# Nanobody variants against a bacterial DUF4440 domain-containing protein

Target sequence: MTQSILIDGPRLAGFLALETQVWEALVAGDPEADSRMLTEDFLGVYPSGFSGKTGHCDQLKNGPVMAGYRLSDAQLRIISPDAVLLSYRAAYLPSGTTAWKSMLISSLWENSAEGWRNSFSQDTPEFTAAPECPPEHG

Starting nanobody: EVQLVESGGGLVQPGGSLTLSCAASGSTVSYYQTAWYRQAPGKKRELVAGITSDGSTYYADSVKGRFTISRDNAKNSVYLQMNSLRAEDTAVYYCAVYLNIYSYDPHWGQGTLVTVSS

The predicted pose of the binder on its target:
Amino acid sequence: MTQSILIDGPRLAGFLALETQVWEALVAGDPEADSRMLTEDFLGVYPSGFSGKTGHCDQLKNGPVMAGYRLSDAQLRIISPDAVLLSYRAAYLPSGTTAWKSMLISSLWENSAEGWRNSFSQDTPEFTAAPECPPEHG
Amino acid sequence: EVQLVESGGGLVQPGGSLTLSCAASGSTVSYYQTAWYRQAPGKKRELVAGITSDGSTYYADSVKGRFTISRDNAKNSVYLQMNSLRAEDTAVYYCAVYLNIYSYDPHWGQGTLVTVSS
Repeated sequence: MTQSILIDGPRLAGFLALETQVWEALVAGDPEADSRMLTEDFLGVYPSGFSGKTGHCDQLKNGPVMAGYRLSDAQLRIISPDAVLLSYRAAYLPSGTTAWKSMLISSLWENSAEGWRNSFSQDTPEFTAAPECPPEHG
Repeated sequence: EVQLVESGGGLVQPGGSLTLSCAASGSTVSYYQTAWYRQAPGKKRELVAGITSDGSTYYADSVKGRFTISRDNAKNSVYLQMNSLRAEDTAVYYCAVYLNIYSYDPHWGQGTLVTVSS
């Protein structure tokens, strides 16, 4: 069976809008808005490691984790009527920092009685550097 | 502004035990993923163990079964219990917190030296 990959059109735009709601929650520091977009069994694969829904939302309890973002180069792979994989580039500025970073993201969106929610996300850093040495002193 | 202060390092014989502590201030550590890293002279920094906000733990293969990470939310602290220590565990141990799961770079403590020697 051949799967479809979409690079424009209303379906791609729709899922990119759903993904954008997650980014807006990260910028707003809004754990409840974030929680509404994720499935209970959500799995995130991040440079920091694996994180479930609790970890994804809890990071927002002290406020925003992103100061800005720009999404580009989105593609949508249709898996089934109830499952799609959205892949895209994110330029992002973490809160409290001054340097923009970039990553490639794949997010699985699944449909249920509650609507479309993000059930899996994986981030691939672009131009990844090794973690910096700690400051020699705090 | 988060500050992390490690303690508990020292000199210990092979087969011995140490408990490292990471006391955090300026943020609630249980909201975030916290990890211990170590760096031996002339080597890359490597992951040792981590604990997620929901309490899940993970370990480098080299320390599984010997080291245990834990968290005390009342003391806003994370611990590394190190048992059955070996010479190759000699390193400066760093506490790191990921204030943002998307961040490549954690916030680091200053480190505590563990020396395992006869």

The target is a bacterial DUF4440 domain-containing protein, or possibly one domain of it. The site includes a loop running from Tyr46 to Ser51 and a helical stretch bearing Thr54, Gly55, His56, Asp58, Gln59, Lys61 and Asn62. Helix residue Leu26, loop residues Val65 and Met66, and strand residues Tyr92, Met103 and Asp123 complete it.

None of these nanobodies has been made or assayed; all structures and outcomes are computed. Each trial changes the best design so far and is compared with it. Residues are numbered sequentially along each chain, without an antibody numbering scheme, and CDR1, CDR2 and CDR3 are the nanobody's binding loops.

## Trial 1: p.Tyr98Ile

Q: What happens when the binder's Tyr98, in CDR3, becomes a branched, nonpolar isoleucine?

A: The mutation is expected to make little difference. Neither the starting design nor the variant can be placed reliably on the target, so there are no contacts to compare. The starting design stays.

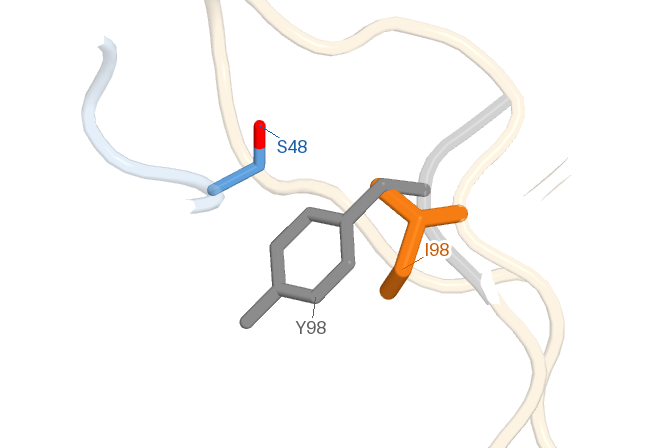
The p.Tyr98Ile mutation, with the old side chain in gray, the new one in orange and target Ser48 in blue. Here and below, any dashes link polar atoms that lie close in one sampled model; some don't hold up in repeat predictions, and the text doesn't count them.

## Trial 2: p.Tyr98His

Q: How does histidine, a smaller polar ring, fare in place of the same tyrosine?

A: It is expected to help. The nanobody now takes a defined position, with His98 resting against target Ser48. Since isoleucine brings no gain, histidine's shape or polarity probably matters beyond the mere removal of tyrosine. This becomes the best design so far.

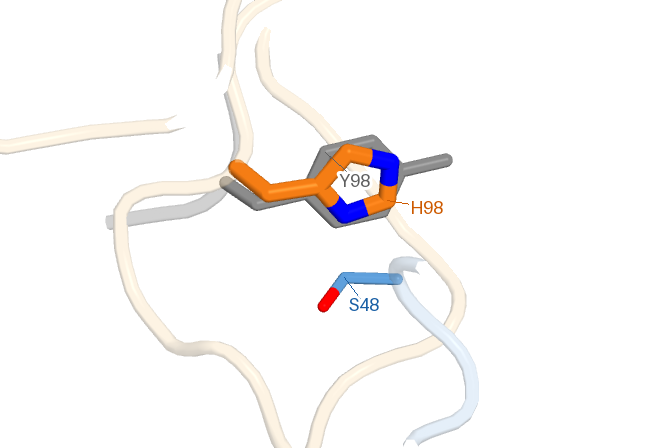
The p.Tyr98His mutation with target Ser48.

## Trial 3: p.Tyr31Arg

Q: What if the binder's Tyr31, in CDR1, becomes a positively charged arginine?

A: This is expected to hurt badly. Tyrosine lies against target Asp58, Lys61 and Asn62, whereas the variant has no dependable placement. Arginine could in principle pair with Asp58, but it gives up the aromatic ring and may be repelled by Lys61. Tyr31 is kept.

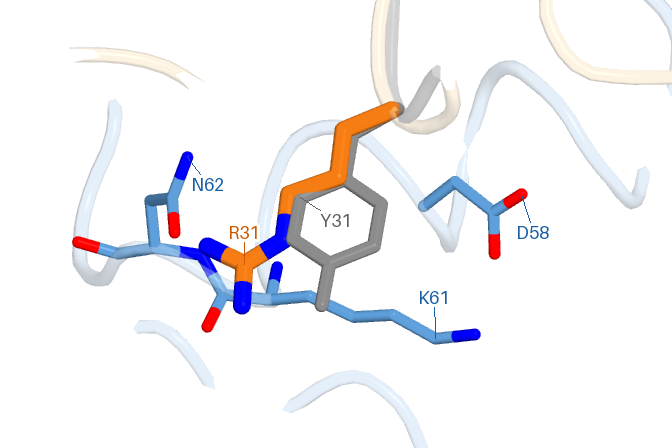
The p.Tyr31Arg variant laid onto the earlier design's pose, with target Asp58, Lys61 and Asn62.

## Trial 4: p.Thr28Val

Q: What comes of exchanging the hydroxyl of the binder's Thr28, in CDR1, for valine's methyl group?

A: The exchange is expected to hurt. Threonine only grazes target Asn62, yet with valine the docking becomes uncertain. The side chains are similar in size, so polarity may matter here, though so light a contact explains little. Thr28 remains.

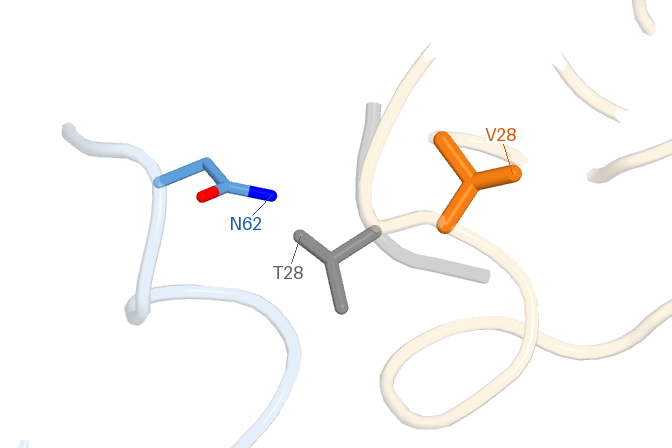
The p.Thr28Val mutation with target Asn62.

## Trial 5: p.Ser53His

Q: How does the design respond to histidine in place of its CDR2 residue Ser53?

A: Histidine is expected to hurt, and is dropped. Serine sits against target Asp58, while the variant has no clear position on the target. A ring may be too bulky so close to the helix.

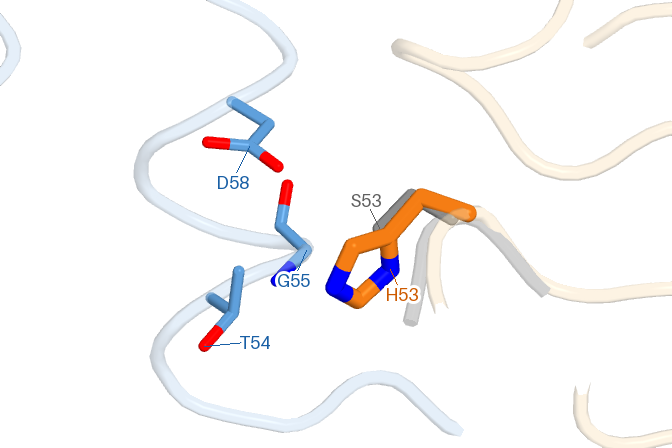
The p.Ser53His mutation with target Thr54, Gly55 and Asp58.

## Trial 6: p.Tyr31Ser

Q: Serine has a hydroxyl but no ring; what does it do in place of the binder's Tyr31?

A: It is expected to hurt a great deal. Tyrosine's contacts with target Asp58, Lys61 and Asn62 give way to an unresolved arrangement. With both a long and a short replacement faring poorly, the broad ring seems to be what suits this helix surface. Tyr31 stays.

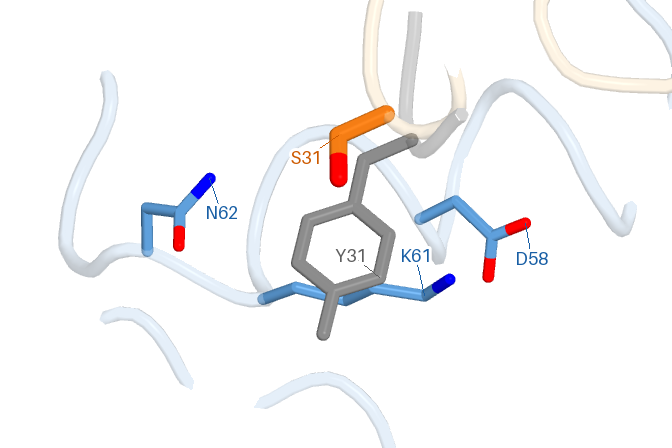
The p.Tyr31Ser mutation with target Asp58, Lys61 and Asn62.

## Trial 7: p.Gln33His

Q: What follows when the binder's Gln33, in CDR1, becomes histidine?

A: The mutation is expected to hurt. Glutamine hydrogen-bonds to the backbone of target Ser48, but the variant cannot be positioned with confidence. The stiffer histidine may be unable to bring a donor to that backbone, and it is not carried forward.

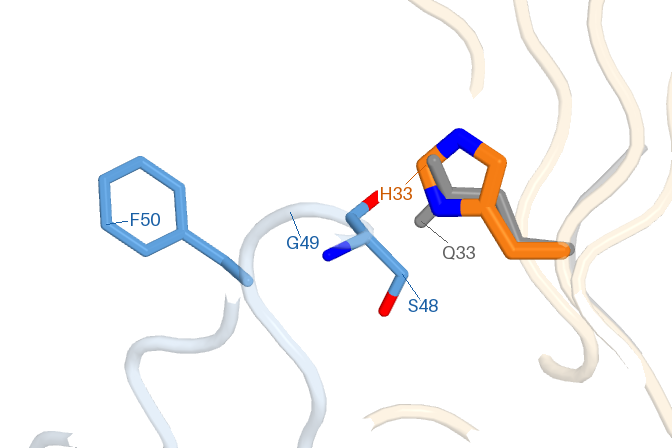
The p.Gln33His mutation with target Ser48, Gly49 and Phe50.

## Trial 8: p.Tyr104Met

Q: How does a flexible methionine compare with the binder's Tyr104 in CDR3?

A: The predicted effect is neutral. Tyrosine leans on target Pro47, and methionine keeps that contact while also reaching target Pro125. The added nonpolar contact brings no evident gain, so Tyr104 is retained.

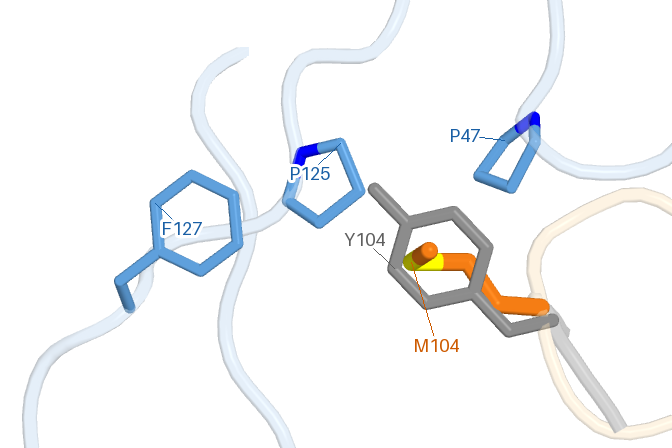
The p.Tyr104Met mutation with target Pro47, Pro125 and Phe127.

## Trial 9: p.Ile101Val

Q: What is the effect of shortening the binder's Ile101, in CDR3, to valine?

A: Shortening it is expected to hurt. Isoleucine nestles against target Tyr46, His56 and Gln59, while its backbone hydrogen-bonds to the backbone of Ser48 and the side chains of Ser48 and Gln59. With valine the complex is poorly defined, perhaps because the smaller side chain underfills this space. Ile101 stays.

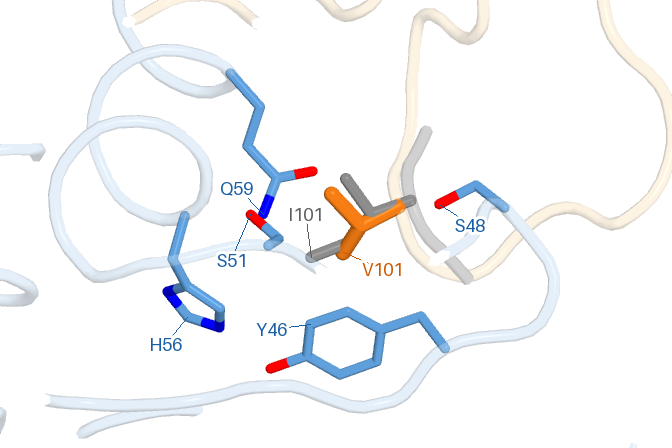
The p.Ile101Val mutation with target Tyr46, Ser48, Ser51, His56 and Gln59.

## Trial 10: p.Ile101Pro

Q: And if the binder's Ile101 becomes proline?

A: Proline is expected to hurt severely, and is discarded. No reliable arrangement replaces isoleucine's fit against target Tyr46, His56 and Gln59. Proline lacks a backbone NH and restricts the loop's shape, so it probably also disrupts the hydrogen bonding to target Ser48 and Gln59.

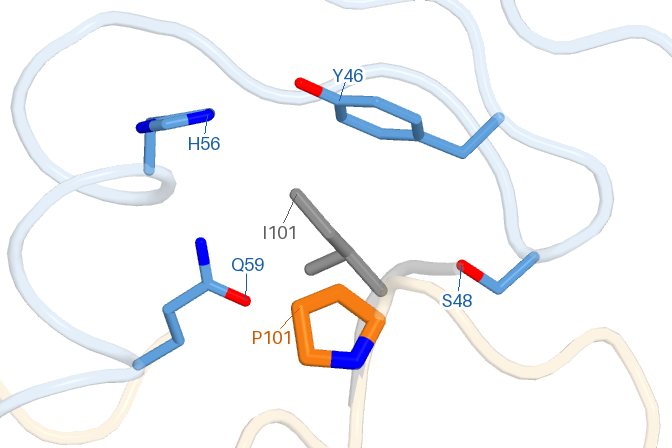
The p.Ile101Pro mutation with target Tyr46, Ser48, His56 and Gln59.

## Trial 11: p.Ser103Trp

Q: What does a large tryptophan do in place of the binder's Ser103 in CDR3?

A: It is expected to hurt. Serine just brushes target Pro47, Ser48 and Lys101, and tryptophan leaves the nanobody's placement in doubt. Light contact need not mean spare room: the ring may crowd the target or distort CDR3. Ser103 is kept.

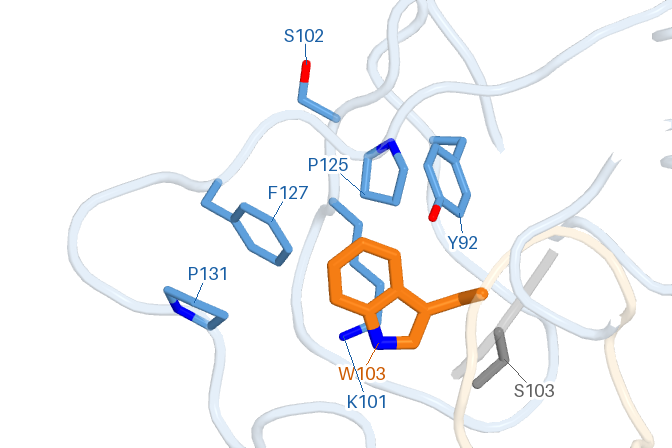
The p.Ser103Trp mutation with target Tyr92, Lys101, Ser102, Pro125, Phe127 and Pro131.

## Trial 12: p.Ile101His

Q: How does histidine fare in place of the binder's Ile101?

A: This mutation is expected to hurt greatly. Isoleucine's packing and backbone hydrogen bonds around target Tyr46, Ser48, His56 and Gln59 give way to an uncertain docking. A flat, polar ring is probably a poor match for a space that suits a branched hydrocarbon. Ile101 remains.

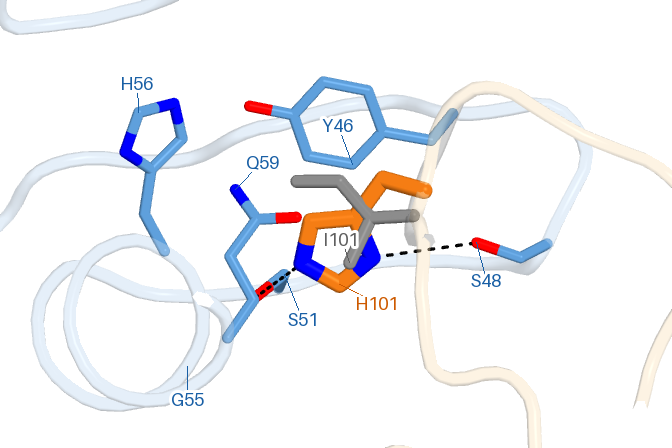
The p.Ile101His mutation with target Tyr46, Ser48, Ser51, Gly55, His56 and Gln59.

## Trial 13: p.Tyr104Asp

Q: What if the binder's Tyr104 becomes a short, negatively charged aspartate?

A: Predicted binding stays about the same. Aspartate only skims target Pro47, where tyrosine makes fuller contact, and elsewhere the binder's Tyr102 gains a hydrogen bond to target Gln59. These changes may offset each other, or position 104 may simply matter little. The mutation is not adopted.

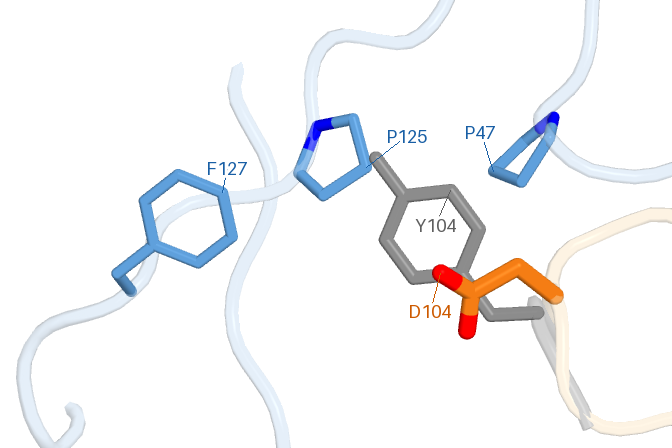
The p.Tyr104Asp mutation with target Pro47, Pro125 and Phe127.

## Trial 14: p.Gln33Arg

Q: What happens with arginine in place of the binder's Gln33?

A: Arginine is expected to help. It preserves glutamine's hydrogen bond to the backbone of target Ser48, also bonds to the backbone of Phe50, and lies along Ser48 and Gly49. Its reach and donor-rich tip plausibly suit the loop's carbonyl oxygens better than glutamine or histidine can. The best design so far now carries p.Gln33Arg/p.Tyr98His.

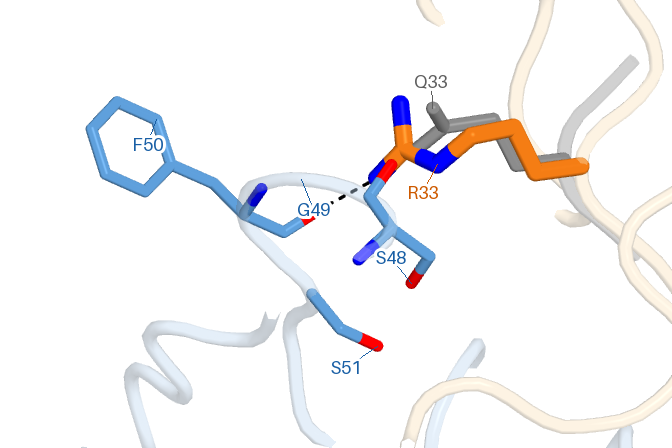
The p.Gln33Arg mutation with target Ser48, Gly49, Phe50 and Ser51.

## Trial 15: p.Ser53Lys

Q: What does lysine do in place of the binder's Ser53, next to target Asp58?

A: It is expected to hurt sharply. In the best design so far, serine both touches and hydrogen-bonds to Asp58, while the lysine variant finds no settled position. Together with the histidine result, this suggests that small size matters more here than an opposite charge. Ser53 stays.

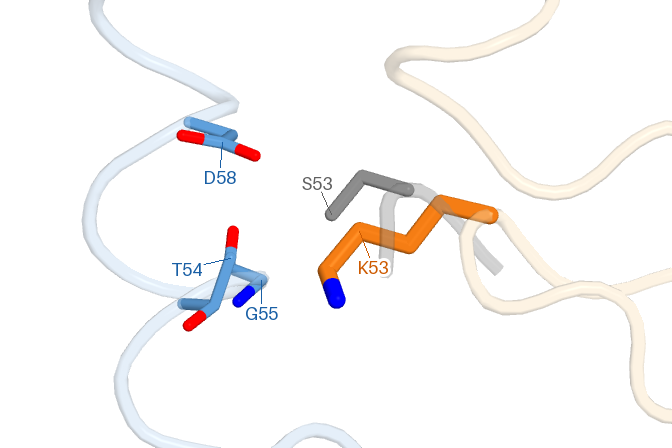
The p.Ser53Lys mutation with target Thr54, Gly55 and Asp58.

## Trial 16: p.Tyr104His

Q: How does histidine's smaller ring compare with the binder's Tyr104?

A: It is expected neither to help nor to hurt. Tyrosine now meets target Pro47 and Pro125, and histidine keeps only the Pro47 contact. As with methionine and aspartate, the details of packing here appear to count for little. Tyr104 is left in place.

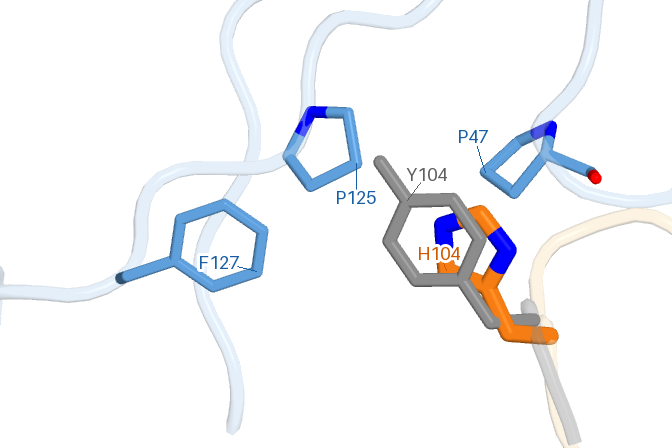
The p.Tyr104His mutation with target Pro47, Pro125 and Phe127.

## Trial 17: p.Tyr32Leu

Q: What follows when the binder's Tyr32, in CDR1, becomes leucine?

A: The mutation is expected to help greatly. Both side chains rest against target Gln59, so the local contact does not explain the gain. Elsewhere, the backbone of binder Thr28 gains a hydrogen bond to target Asn62, binder Asn100 meets target Val65, and binder Tyr31 loses its contact with Asn62. The smaller leucine may let CDR1 and CDR3 settle more favorably. It joins the best design so far.

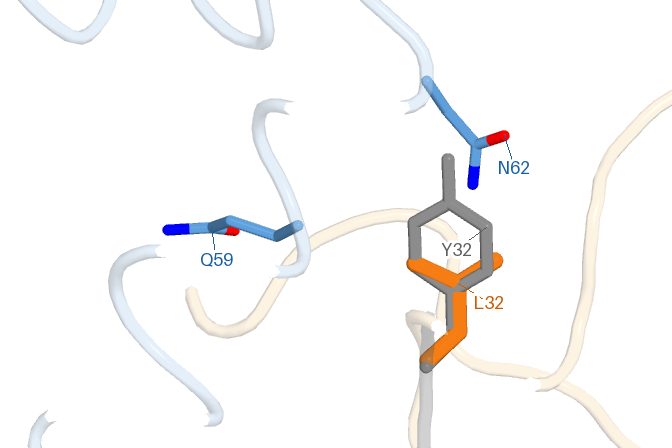
The p.Tyr32Leu mutation with target Gln59 and Asn62.

## Trial 18: p.Asp54Ser

Q: What is the effect of an uncharged serine in place of the binder's Asp54 in CDR2?

A: Serine is expected to hurt badly. Aspartate sits against target Thr54, which serine scarcely reaches. The lost packing may contribute, as may the lost charge, but this contact alone hardly explains so large an effect. Asp54 is retained.

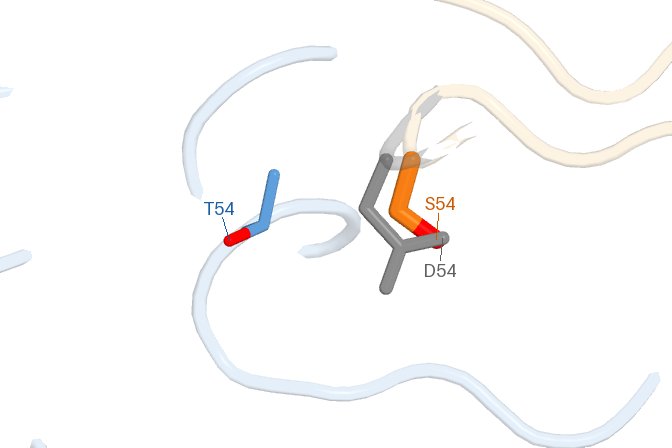
The p.Asp54Ser mutation with target Thr54.

## The design with p.Tyr32Leu/p.Gln33Arg/p.Tyr98His

The best design overall comes from trial 17: EVQLVESGGGLVQPGGSLTLSCAASGSTVSYLRTAWYRQAPGKKRELVAGITSDGSTYYADSVKGRFTISRDNAKNSVYLQMNSLRAEDTAVYYCAVHLNIYSYDPHWGQGTLVTVSS

It is predicted to bind far better than the starting nanobody, although confidence in its modelled interface is only moderate.

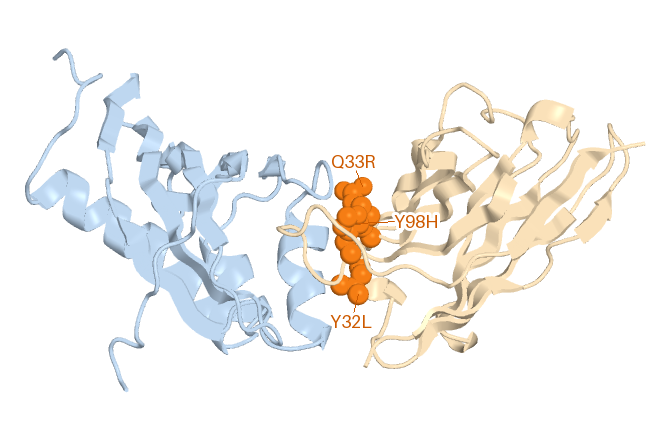
The whole final complex, with the target in pale blue, the binder in pale orange and the side chains that differ from the start as orange spheres.

## What this target wants from a binder

In CDR3, the predictions favor isoleucine at position 101, with its side chain against target Tyr46, His56 and Gln59 and its backbone free to bond with Ser48 and Gln59. Beside it, binder Tyr102 contacts target Leu26, Tyr46, Met66 and Met103 and hydrogen-bonds to His56 and Gln59, though no trial varies it. The target loop around Ser48 is best served by histidine at binder position 98 and a long hydrogen-bond donor, arginine, at 33.

Along the target helix, the favored binder residues are an aromatic tyrosine at 31, leucine at 32, a polar threonine at 28, a small serine at 53 and aspartate at 54. Binder position 104 tolerates varied chemistry.

The predictions weigh most heavily against proline or histidine at binder position 101, arginine or serine at 31, lysine at 53 and serine at 54. They also disfavor valine at 28 or 101, histidine at 33 or 53, and a bulky tryptophan at 103.